# An antibody Fv against an ACT domain, one mutation at a time

The surface this antibody covered was mostly β-strand: a patch of hydrophobic side chains, with arginines on the strands and in the neighboring loops and helix. It belonged to an ACT domain-containing protein from rosids. Every structure and outcome here came from a structure prediction model, and none was tested experimentally.

The target sequence: MELFRPLRVAVVSRGPDTELLVANPVELSGRGRPLVFHDITLALKNLNIQIFSVEIGRHMIRDREWEVYRILLEEGDSHHVSRNMIEEGVRKLLMGWE

The starting Fv: VH: EVQLVESGGGLVQPGGSLRLSCAASGFTLNDVAMHWVRQAPGKGLEWVASIFVPLDFISYADSVKGRFTISADTSKNTAYLQMNSLRAEDTAVYYCARSDDPDDNFNPSTQTLDYWGQGTLVTVSS VL: DIQMTQSPSSLSASVGDRVTITCRASQSISNELAWYQQKPGKAPKLLIYSASSLQSGVPSRFSGSRSGTDFTLTISSLQPEDFATYYCQQTYSVSTFGQGTKVEIK

Structure prediction before any mutation:
């Protein structure tokens, strides 16, 4: 059985900004992880972090298509929580896909 | 054969700018992350910046945020580091490096660096 | 950021000796640790990834292990070409390196 390919979660800094990336394999859309954006917002609410902006797109990487959420976090809020805590908090709520 | 060749280093005064290039051969940048790591004279290694090229997903060390910009040009198979507002503490050999994570780790700042260039020296001095 | 404390800072050993180098992480990092070798005037070279996996083309005398937050690089029988400085790198979060261990051959 081929390994199930779960969502990917990453948190990085771009200059003064903190960006959250969540990527979901497109072939799992409709049958895969539902409520991805809802759970992202819930995880960030639990960390008292607000969203500045969201961009959603599709990207082909290594012959696999991904639905990618790029989420710029409110600058002041993200400075109160480590990048590791953001990533773990988001991944924990999305974990059912790994 | 995988090779990475850095260029663009040199002597610059504080507050100046340099642009480093990293020409890649033996692979294409399309599915990899590219990195810059520096080593001050007689010191250890310090990660500087990374780009996951497929998503233009970029991360910087706190020491260079707002001053350095990493980029990649897949048509030239070359990564770049634009360094502005240079300081004496930026003096180092700058290495470019590659990572190619088959498990689709998209976070460029958390990857193992499997191939390195030979480095280019940047000296920031009055 | 996660601090990597590498020890010893330097050591001298004879050809054929078993050599161990340790990195300690300031928190749990799972198996997200790599080891690099850097010879004077050269770029670093990847030896070990994921704490214990040997990179292709690296001699089998090199091995890595983990005990909790302590990670060990072992050279089972030191060779003259192993004169170098060794660095660990954590990749659990924003990458950080140990300060290095210089290995000198007697």
């Amino acid at each position: 059985m081929e390994l199930f390919r779960p969502l990917r979660v990453a948190v990085v800094s771009r200059g003064p900004d903190t960006e959250l990336l969540v990527a979901n394999p497109v072939e799992l859309s409709g049958r895969g992880r539902p409520l991805v954006f809802h759970d992202i917002t819930l995880a960030l609410k639990n960390l008292n972090i607000q969203i500045f902006s969201v961009e959603i797109g599709r990207h082909m990487i290594r012959d696999r298509e991904w639905e990618v959420y790029r989420i710029l976090l409110e600058e002041g809020d993200s400075h109160h929580v480590s990048r590791n805590m953001i990533e773990e908090g988001v991944r924990k709520l999305l974990m059912g896909w790994e | 054969e995988v090779q990475l060749v850095e260029s663009g280093g040199g002597l610059v005064q504080p507050g100046g700018s340099l642009r480093l290039s990293c020409a890649a051969s033996g692979f294409t940048l399309n599915d990899v992350a590219m990195h810059w790591v520096r080593q001050a004279p007689g010191k250890g290694l310090e990660w500087v910046a990374s780009i996951f090229v497929p998503l233009d997903f970029i991360s910087y060390a706190d020491s260079v945020k707002g001053r350095f910009t990493i980029s990649a040009d897949t048509s030239k198979n070359t990564a770049y580091l634009q360094m502005n507002s240079l300081r004496a503490e930026d003096t180092a050999v700058y290495y470019c490096a590659r990572s190619d994570d088959p498990d689709d780790n998209f976070n460029p700042s958390t990857q193992t660096l499997d191939y390195w260039g030979q480095g280019t020296l940047v000296t920031v001095s009055s | 950021d996660i601090q990597m404390t590498q020890s010893p800072s330097s050591l001298s050993a004879s050809v054929g000796d078993r050599v161990t180098i340790t990195c300690r992480a300031s928190q749990s990092i799972s198996n997200e640790l790599a080891w690099y070798q850097q010879k004077p005037g050269k770029a670093p070279k990847l030896l070990i990834y994921s704490a214990s996996s040997l990179q292709s083309g690296v001699p089998s005398r090199f091995s890595g292990s983990r005990s909790g937050t302590d990670f060990t690089l072992t050279i089972s029988s030191l060779q003259p070409e192993d004169f170098a400085t060794y660095y660990c790198q954590q990749t659990y979060s924003v990458s950080t390196f140990g300060q290095g261990t210089k290995v000198e051959i007697k």

Numbering runs sequentially along each chain, without an antibody numbering scheme. At the start, CDR-H2 lay across the target's strands, CDR-H3 brought aspartates and a phenylalanine alongside, and CDR-L3 reached a helix. Each candidate was compared with the best design so far, which we'll call the reference.

## VH Asp56Phe

VH Asp56Phe left the prediction essentially unchanged and was not kept. This CDR-H2 aspartate had only grazed target Arg14 and Arg70, and the phenylalanine found no lasting partner, so apparently little was lost or added.

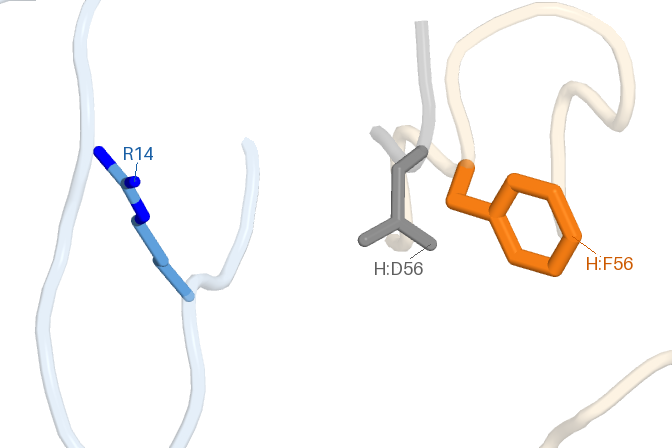
VH Asp56Phe beside target Arg14, with the old side chain in gray, the new one in orange and the target in blue. Dashes in these pictures mark polar contacts in a single prediction; the text follows the consensus of the predictions, so the two can differ.

## VH Phe106Leu

VH Phe106Leu came out behind in the prediction. The ring, in CDR-H3, had nestled against target Arg8, Ala23, Ile61 and Trp66. With leucine, the model could not place the binder reliably. Leucine is hydrophobic too, so the size or flatness of the ring probably mattered.

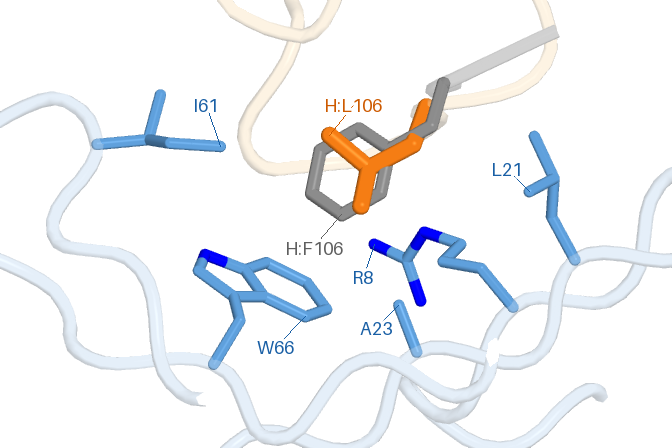
VH Phe106Leu among target Arg8, Leu21, Ala23, Ile61 and Trp66.

## VH Asp104Gly

VH Asp104Gly brought a large predicted loss. This CDR-H3 aspartate had formed salt bridges with target Arg5 and Arg62, leaned on Trp66 and hydrogen-bonded through its backbone to Arg8. Glycine left the binding mode uncertain. It removed a charge suited to those arginines and may also have loosened the loop.

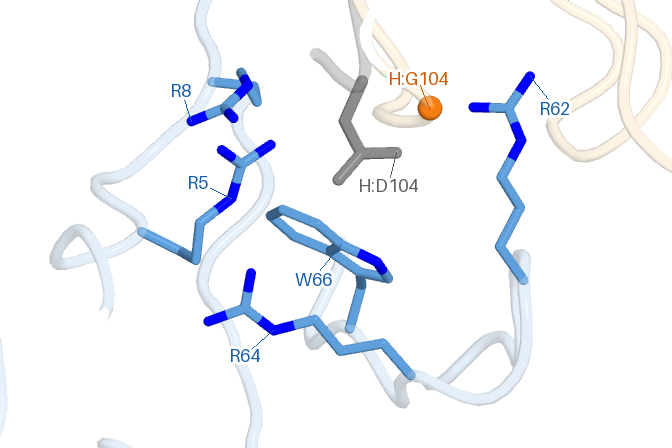
VH Asp104Gly laid onto the reference pose, with target Arg5, Arg8, Arg62, Arg64 and Trp66.

## VH Ser59Phe

With VH Ser59Phe, the candidate was a poorer predicted binder. The small CDR-H2 serine had rested against target Val12, and the mutant had no dependable placement. Perhaps there was too little room for a ring so close to the strand.

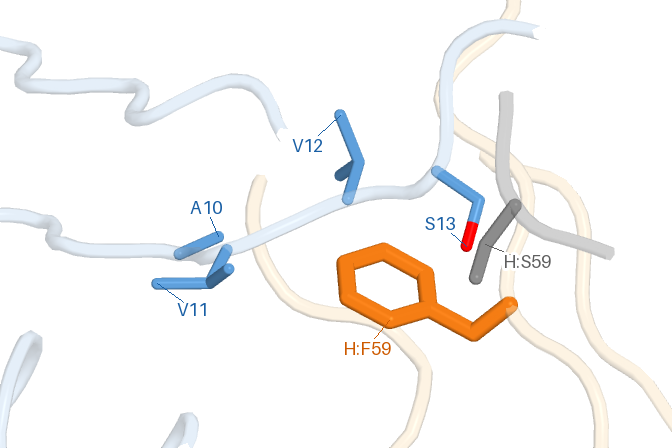
VH Ser59Phe near target Ala10, Val11, Val12 and Ser13.

## VH Leu55Asp

The predicted effect of VH Leu55Asp was strongly negative. From CDR-H2, leucine had covered target His59, Ile61 and Val68 while its backbone hydrogen-bonded to Arg70. Aspartate gave no convincing complex, plausibly because burying a charge against this largely nonpolar patch is costly.

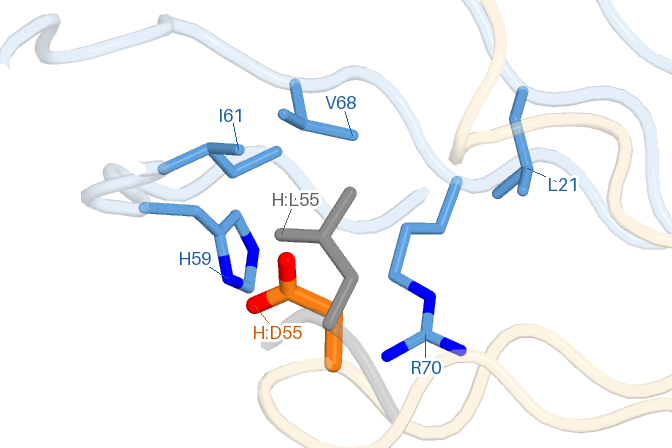
VH Leu55Asp with target Leu21, His59, Ile61, Val68 and Arg70.

## VH Leu55Tyr

VH Leu55Tyr produced a predicted loss. Tyrosine still reached target His59 and Ile61, but gave up Val68 and the backbone bond to Arg70.

The changes spread. VH Pro54 left target Ile61, and VH Asp104 and Phe106 lost their hold on target Arg8. New contacts, including a salt bridge from VH Asp103 to that arginine, evidently did not compensate. The larger side chain seems to have nudged the interface out of its earlier fit.

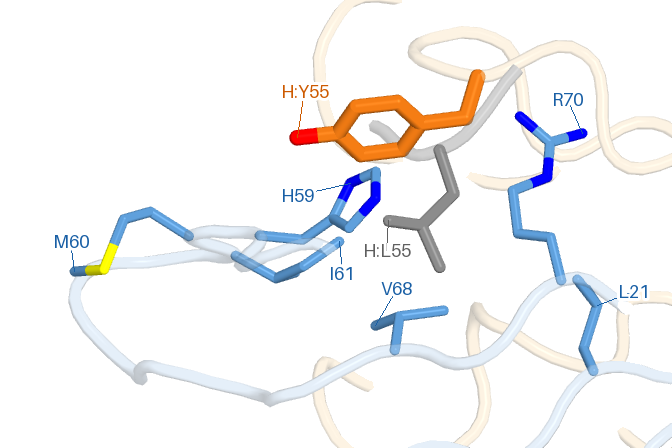
VH Leu55Tyr with target Leu21, His59, Ile61, Val68 and Arg70.

## VH Phe106Ser

VH Phe106Ser fell behind the reference in the prediction. Without the ring against target Arg8, Ala23, Ile61 and Trp66, the binder's position was in doubt. A small, polar serine presumably left that pocket unfilled.

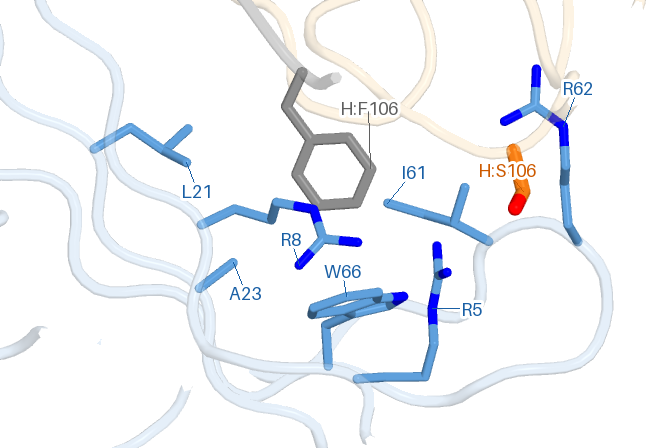
VH Phe106Ser laid onto the reference pose, near target Arg8, Leu21, Ala23, Ile61 and Trp66.

## VL Val94Glu

VL Val94Glu gave a predicted gain and became the reference. In CDR-L3, valine had simply rested against Arg83 on the target's helix, whereas glutamate formed a salt bridge with it. Pairing the charges was the likely benefit, although a hydrogen bond also appeared from the backbone of VH Asp56 to target Arg70.

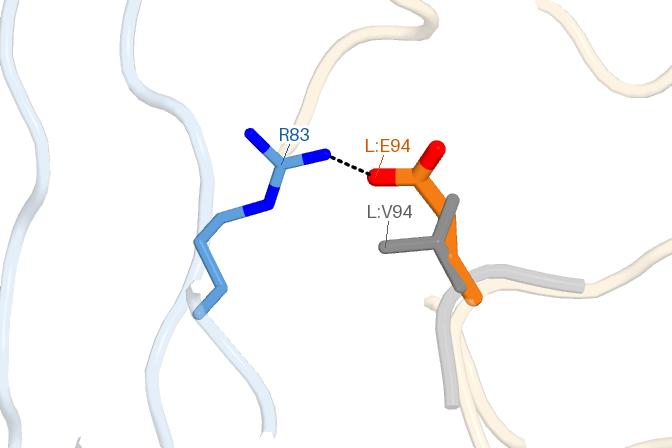
VL Val94Glu next to target Arg83.

## VH Phe106Tyr

VH Phe106Tyr made a far poorer predicted binder. In the new reference, phenylalanine sat among target Leu21, Ala23, Ile61 and Trp66; with tyrosine, no trustworthy arrangement emerged. Only a hydroxyl had been added, which suggests a snug, nonpolar pocket with no place for a polar tip.

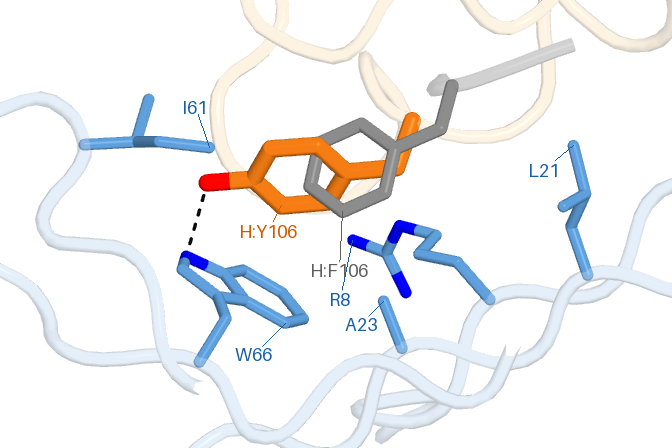
VH Phe106Tyr among target Arg8, Leu21, Ala23, Ile61 and Trp66.

## VH Asp56Trp

For VH Asp56Trp, the predicted effect was negative. The backbone hydrogen bond to target Arg70 gave way to a glancing contact. Phenylalanine had been tolerated here before that bond appeared, so the position may now have had more to lose, or tryptophan may simply have been too bulky.

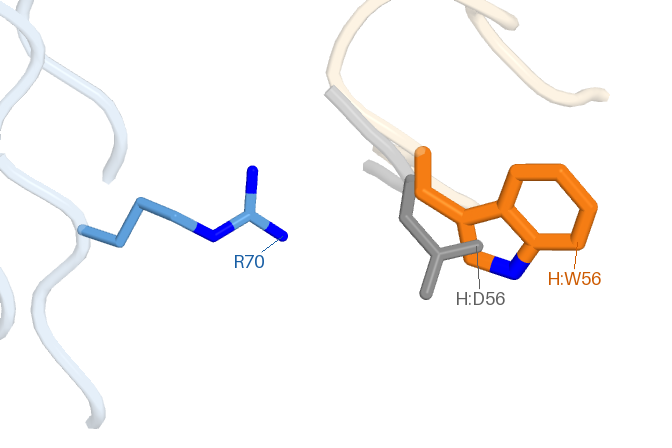
VH Asp56Trp beside target Arg70.

## VH Phe52Tyr

VH Phe52Tyr came out about level in the prediction, and the reference stood. This CDR-H2 ring had pressed against target Ile61, while tyrosine only brushed it. That contact apparently contributed little.

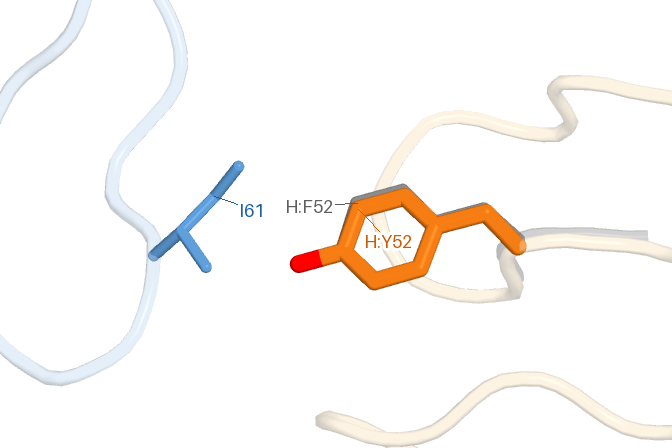
VH Phe52Tyr next to target Ile61.

## VH Phe106Arg

VH Phe106Arg led to a large predicted loss. Where the ring had fitted against target Leu21, Ala23, Ile61 and Trp66, arginine left the model unsure of the complex. A long, positive side chain was probably ill suited to a hydrophobic pocket with arginines nearby.

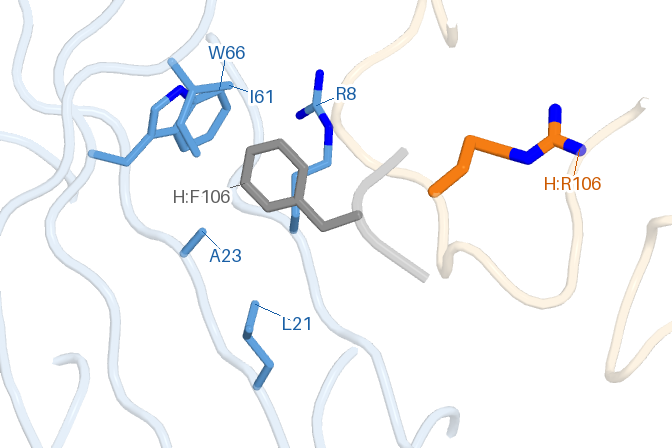
VH Phe106Arg laid onto the reference pose, with target Arg8, Leu21, Ala23, Ile61 and Trp66.

## VH Ile58Pro

VH Ile58Pro came out ahead in the prediction and joined VL Val94Glu in the reference. Isoleucine had only skimmed target Val12, Ser13 and Arg14, whereas proline settled against Arg14. Proline also restricts the backbone and may have steadied CDR-H2. The gain came even though VH Asp103 lost its backbone bond to target Arg8 and VH Asp104 left target Trp66.

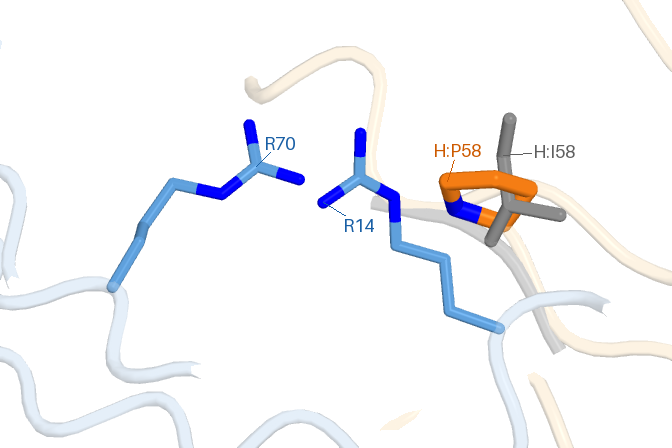
VH Ile58Pro with target Arg14 and Arg70.

## VH Phe106Tyr, with VH Pro58 in place

On this reference, VH Phe106Tyr came out far behind in the prediction. Phenylalanine had been surrounded by target Arg8, Leu21, Ala23, Ile61 and Trp66. The binder now adopted a different pose, with tyrosine making only faint contact with target Ile61, Arg62, Arg64 and Trp66. Again, the pocket seemed unable to take the hydroxyl.

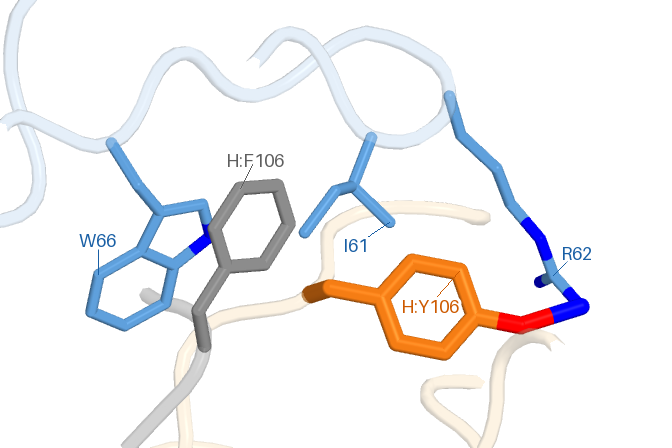
VH Phe106Tyr with the old binder laid onto the new pose, near target Ile61, Arg62 and Trp66.

## VH Pro102Ile

VH Pro102Ile yielded a better predicted binder and was carried forward. Proline had hovered at the edge of target Arg8 and Arg62; isoleucine lay against Arg62, whose long aliphatic stem can suit a hydrophobic partner.

Around it, CDR-H3 traded contacts. VH Asp100 gained a backbone bond to target Arg62 as VH Asp101 lost one. VH Asp103 formed a salt bridge with that arginine and took over from VH Asp104 in bonding through its backbone to target Arg8. In CDR-H2, VH Phe52 let go of target Ile61. Removing proline may have freed CDR-H3 to fit more closely around the target's Arg62.

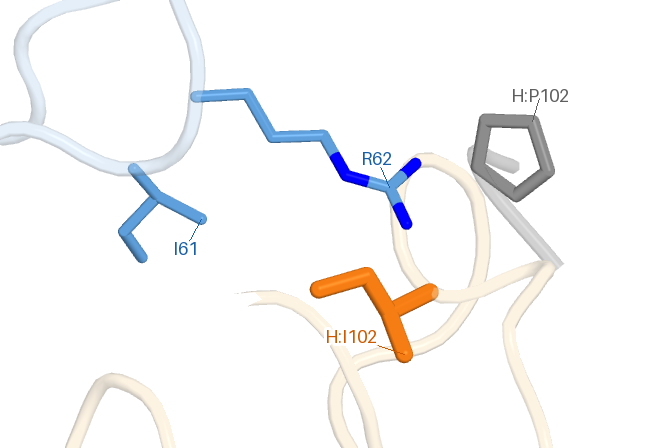
VH Pro102Ile beside target Ile61 and Arg62.

## VH Phe106Arg, with VH Pro58 and Ile102 in place

Here, VH Phe106Arg had a strongly negative predicted effect. The ring's contacts with target Arg8, Leu21, Ala23, Ile61 and Trp66 disappeared, the binder docked differently, and arginine found no consistent partner. This too fitted the idea of a tight hydrophobic pocket.

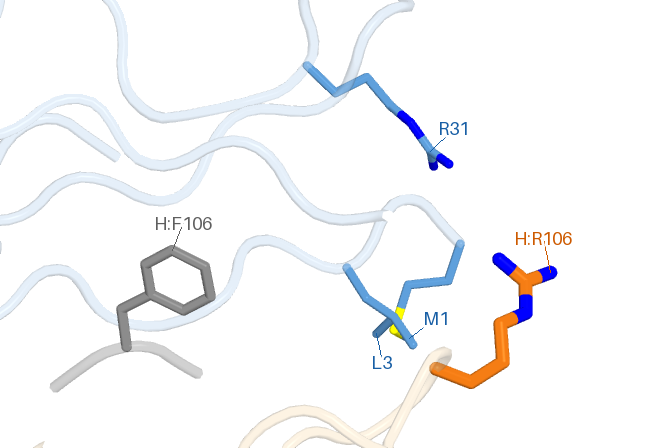
VH Phe106Arg with the old binder laid onto the new pose, showing target Met1, Leu3 and Arg31.

## VH Ile58Pro/Pro102Ile with VL Val94Glu

The best design combined VH Ile58Pro/Pro102Ile with VL Val94Glu. It was a far better predicted binder than the starting Fv, and its interface was modelled with confidence.

The final Fv: VH: EVQLVESGGGLVQPGGSLRLSCAASGFTLNDVAMHWVRQAPGKGLEWVASIFVPLDFPSYADSVKGRFTISADTSKNTAYLQMNSLRAEDTAVYYCARSDDIDDNFNPSTQTLDYWGQGTLVTVSS VL: DIQMTQSPSSLSASVGDRVTITCRASQSISNELAWYQQKPGKAPKLLIYSASSLQSGVPSRFSGSRSGTDFTLTISSLQPEDFATYYCQQTYSESTFGQGTKVEIK

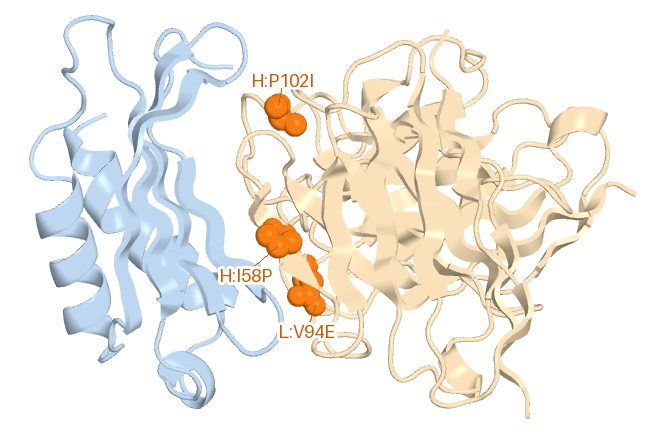
The whole final complex, with the target in pale blue, the binder in pale orange, and VH Ile58Pro/Pro102Ile and VL Val94Glu as orange spheres.

## What this target wants from a binder

So what did the predictions favor? First, a closely fitted hydrophobic center: phenylalanine at VH 106 against target Leu21, Ala23, Ile61 and Trp66, and leucine at VH 55 against target His59, Ile61 and Val68. VH Phe57 covered the adjoining strands, though it was never varied.

Second, they favored acidic side chains facing the surrounding arginines. In the final model, VH Asp103 paired with target Arg62, VH Asp104 with target Arg8, and VL Glu94 with target Arg83. Proline at VH 58 and isoleucine at VH 102 were also preferred, perhaps for loop shape as well as contact.

They disfavored smaller residues at VH 106 and, more sharply, longer ones with polar or charged tips. They also argued against aspartate or tyrosine at VH 55, glycine at VH 104, phenylalanine at VH 59 and tryptophan at VH 56. Nowhere did a new aromatic side chain improve predicted binding.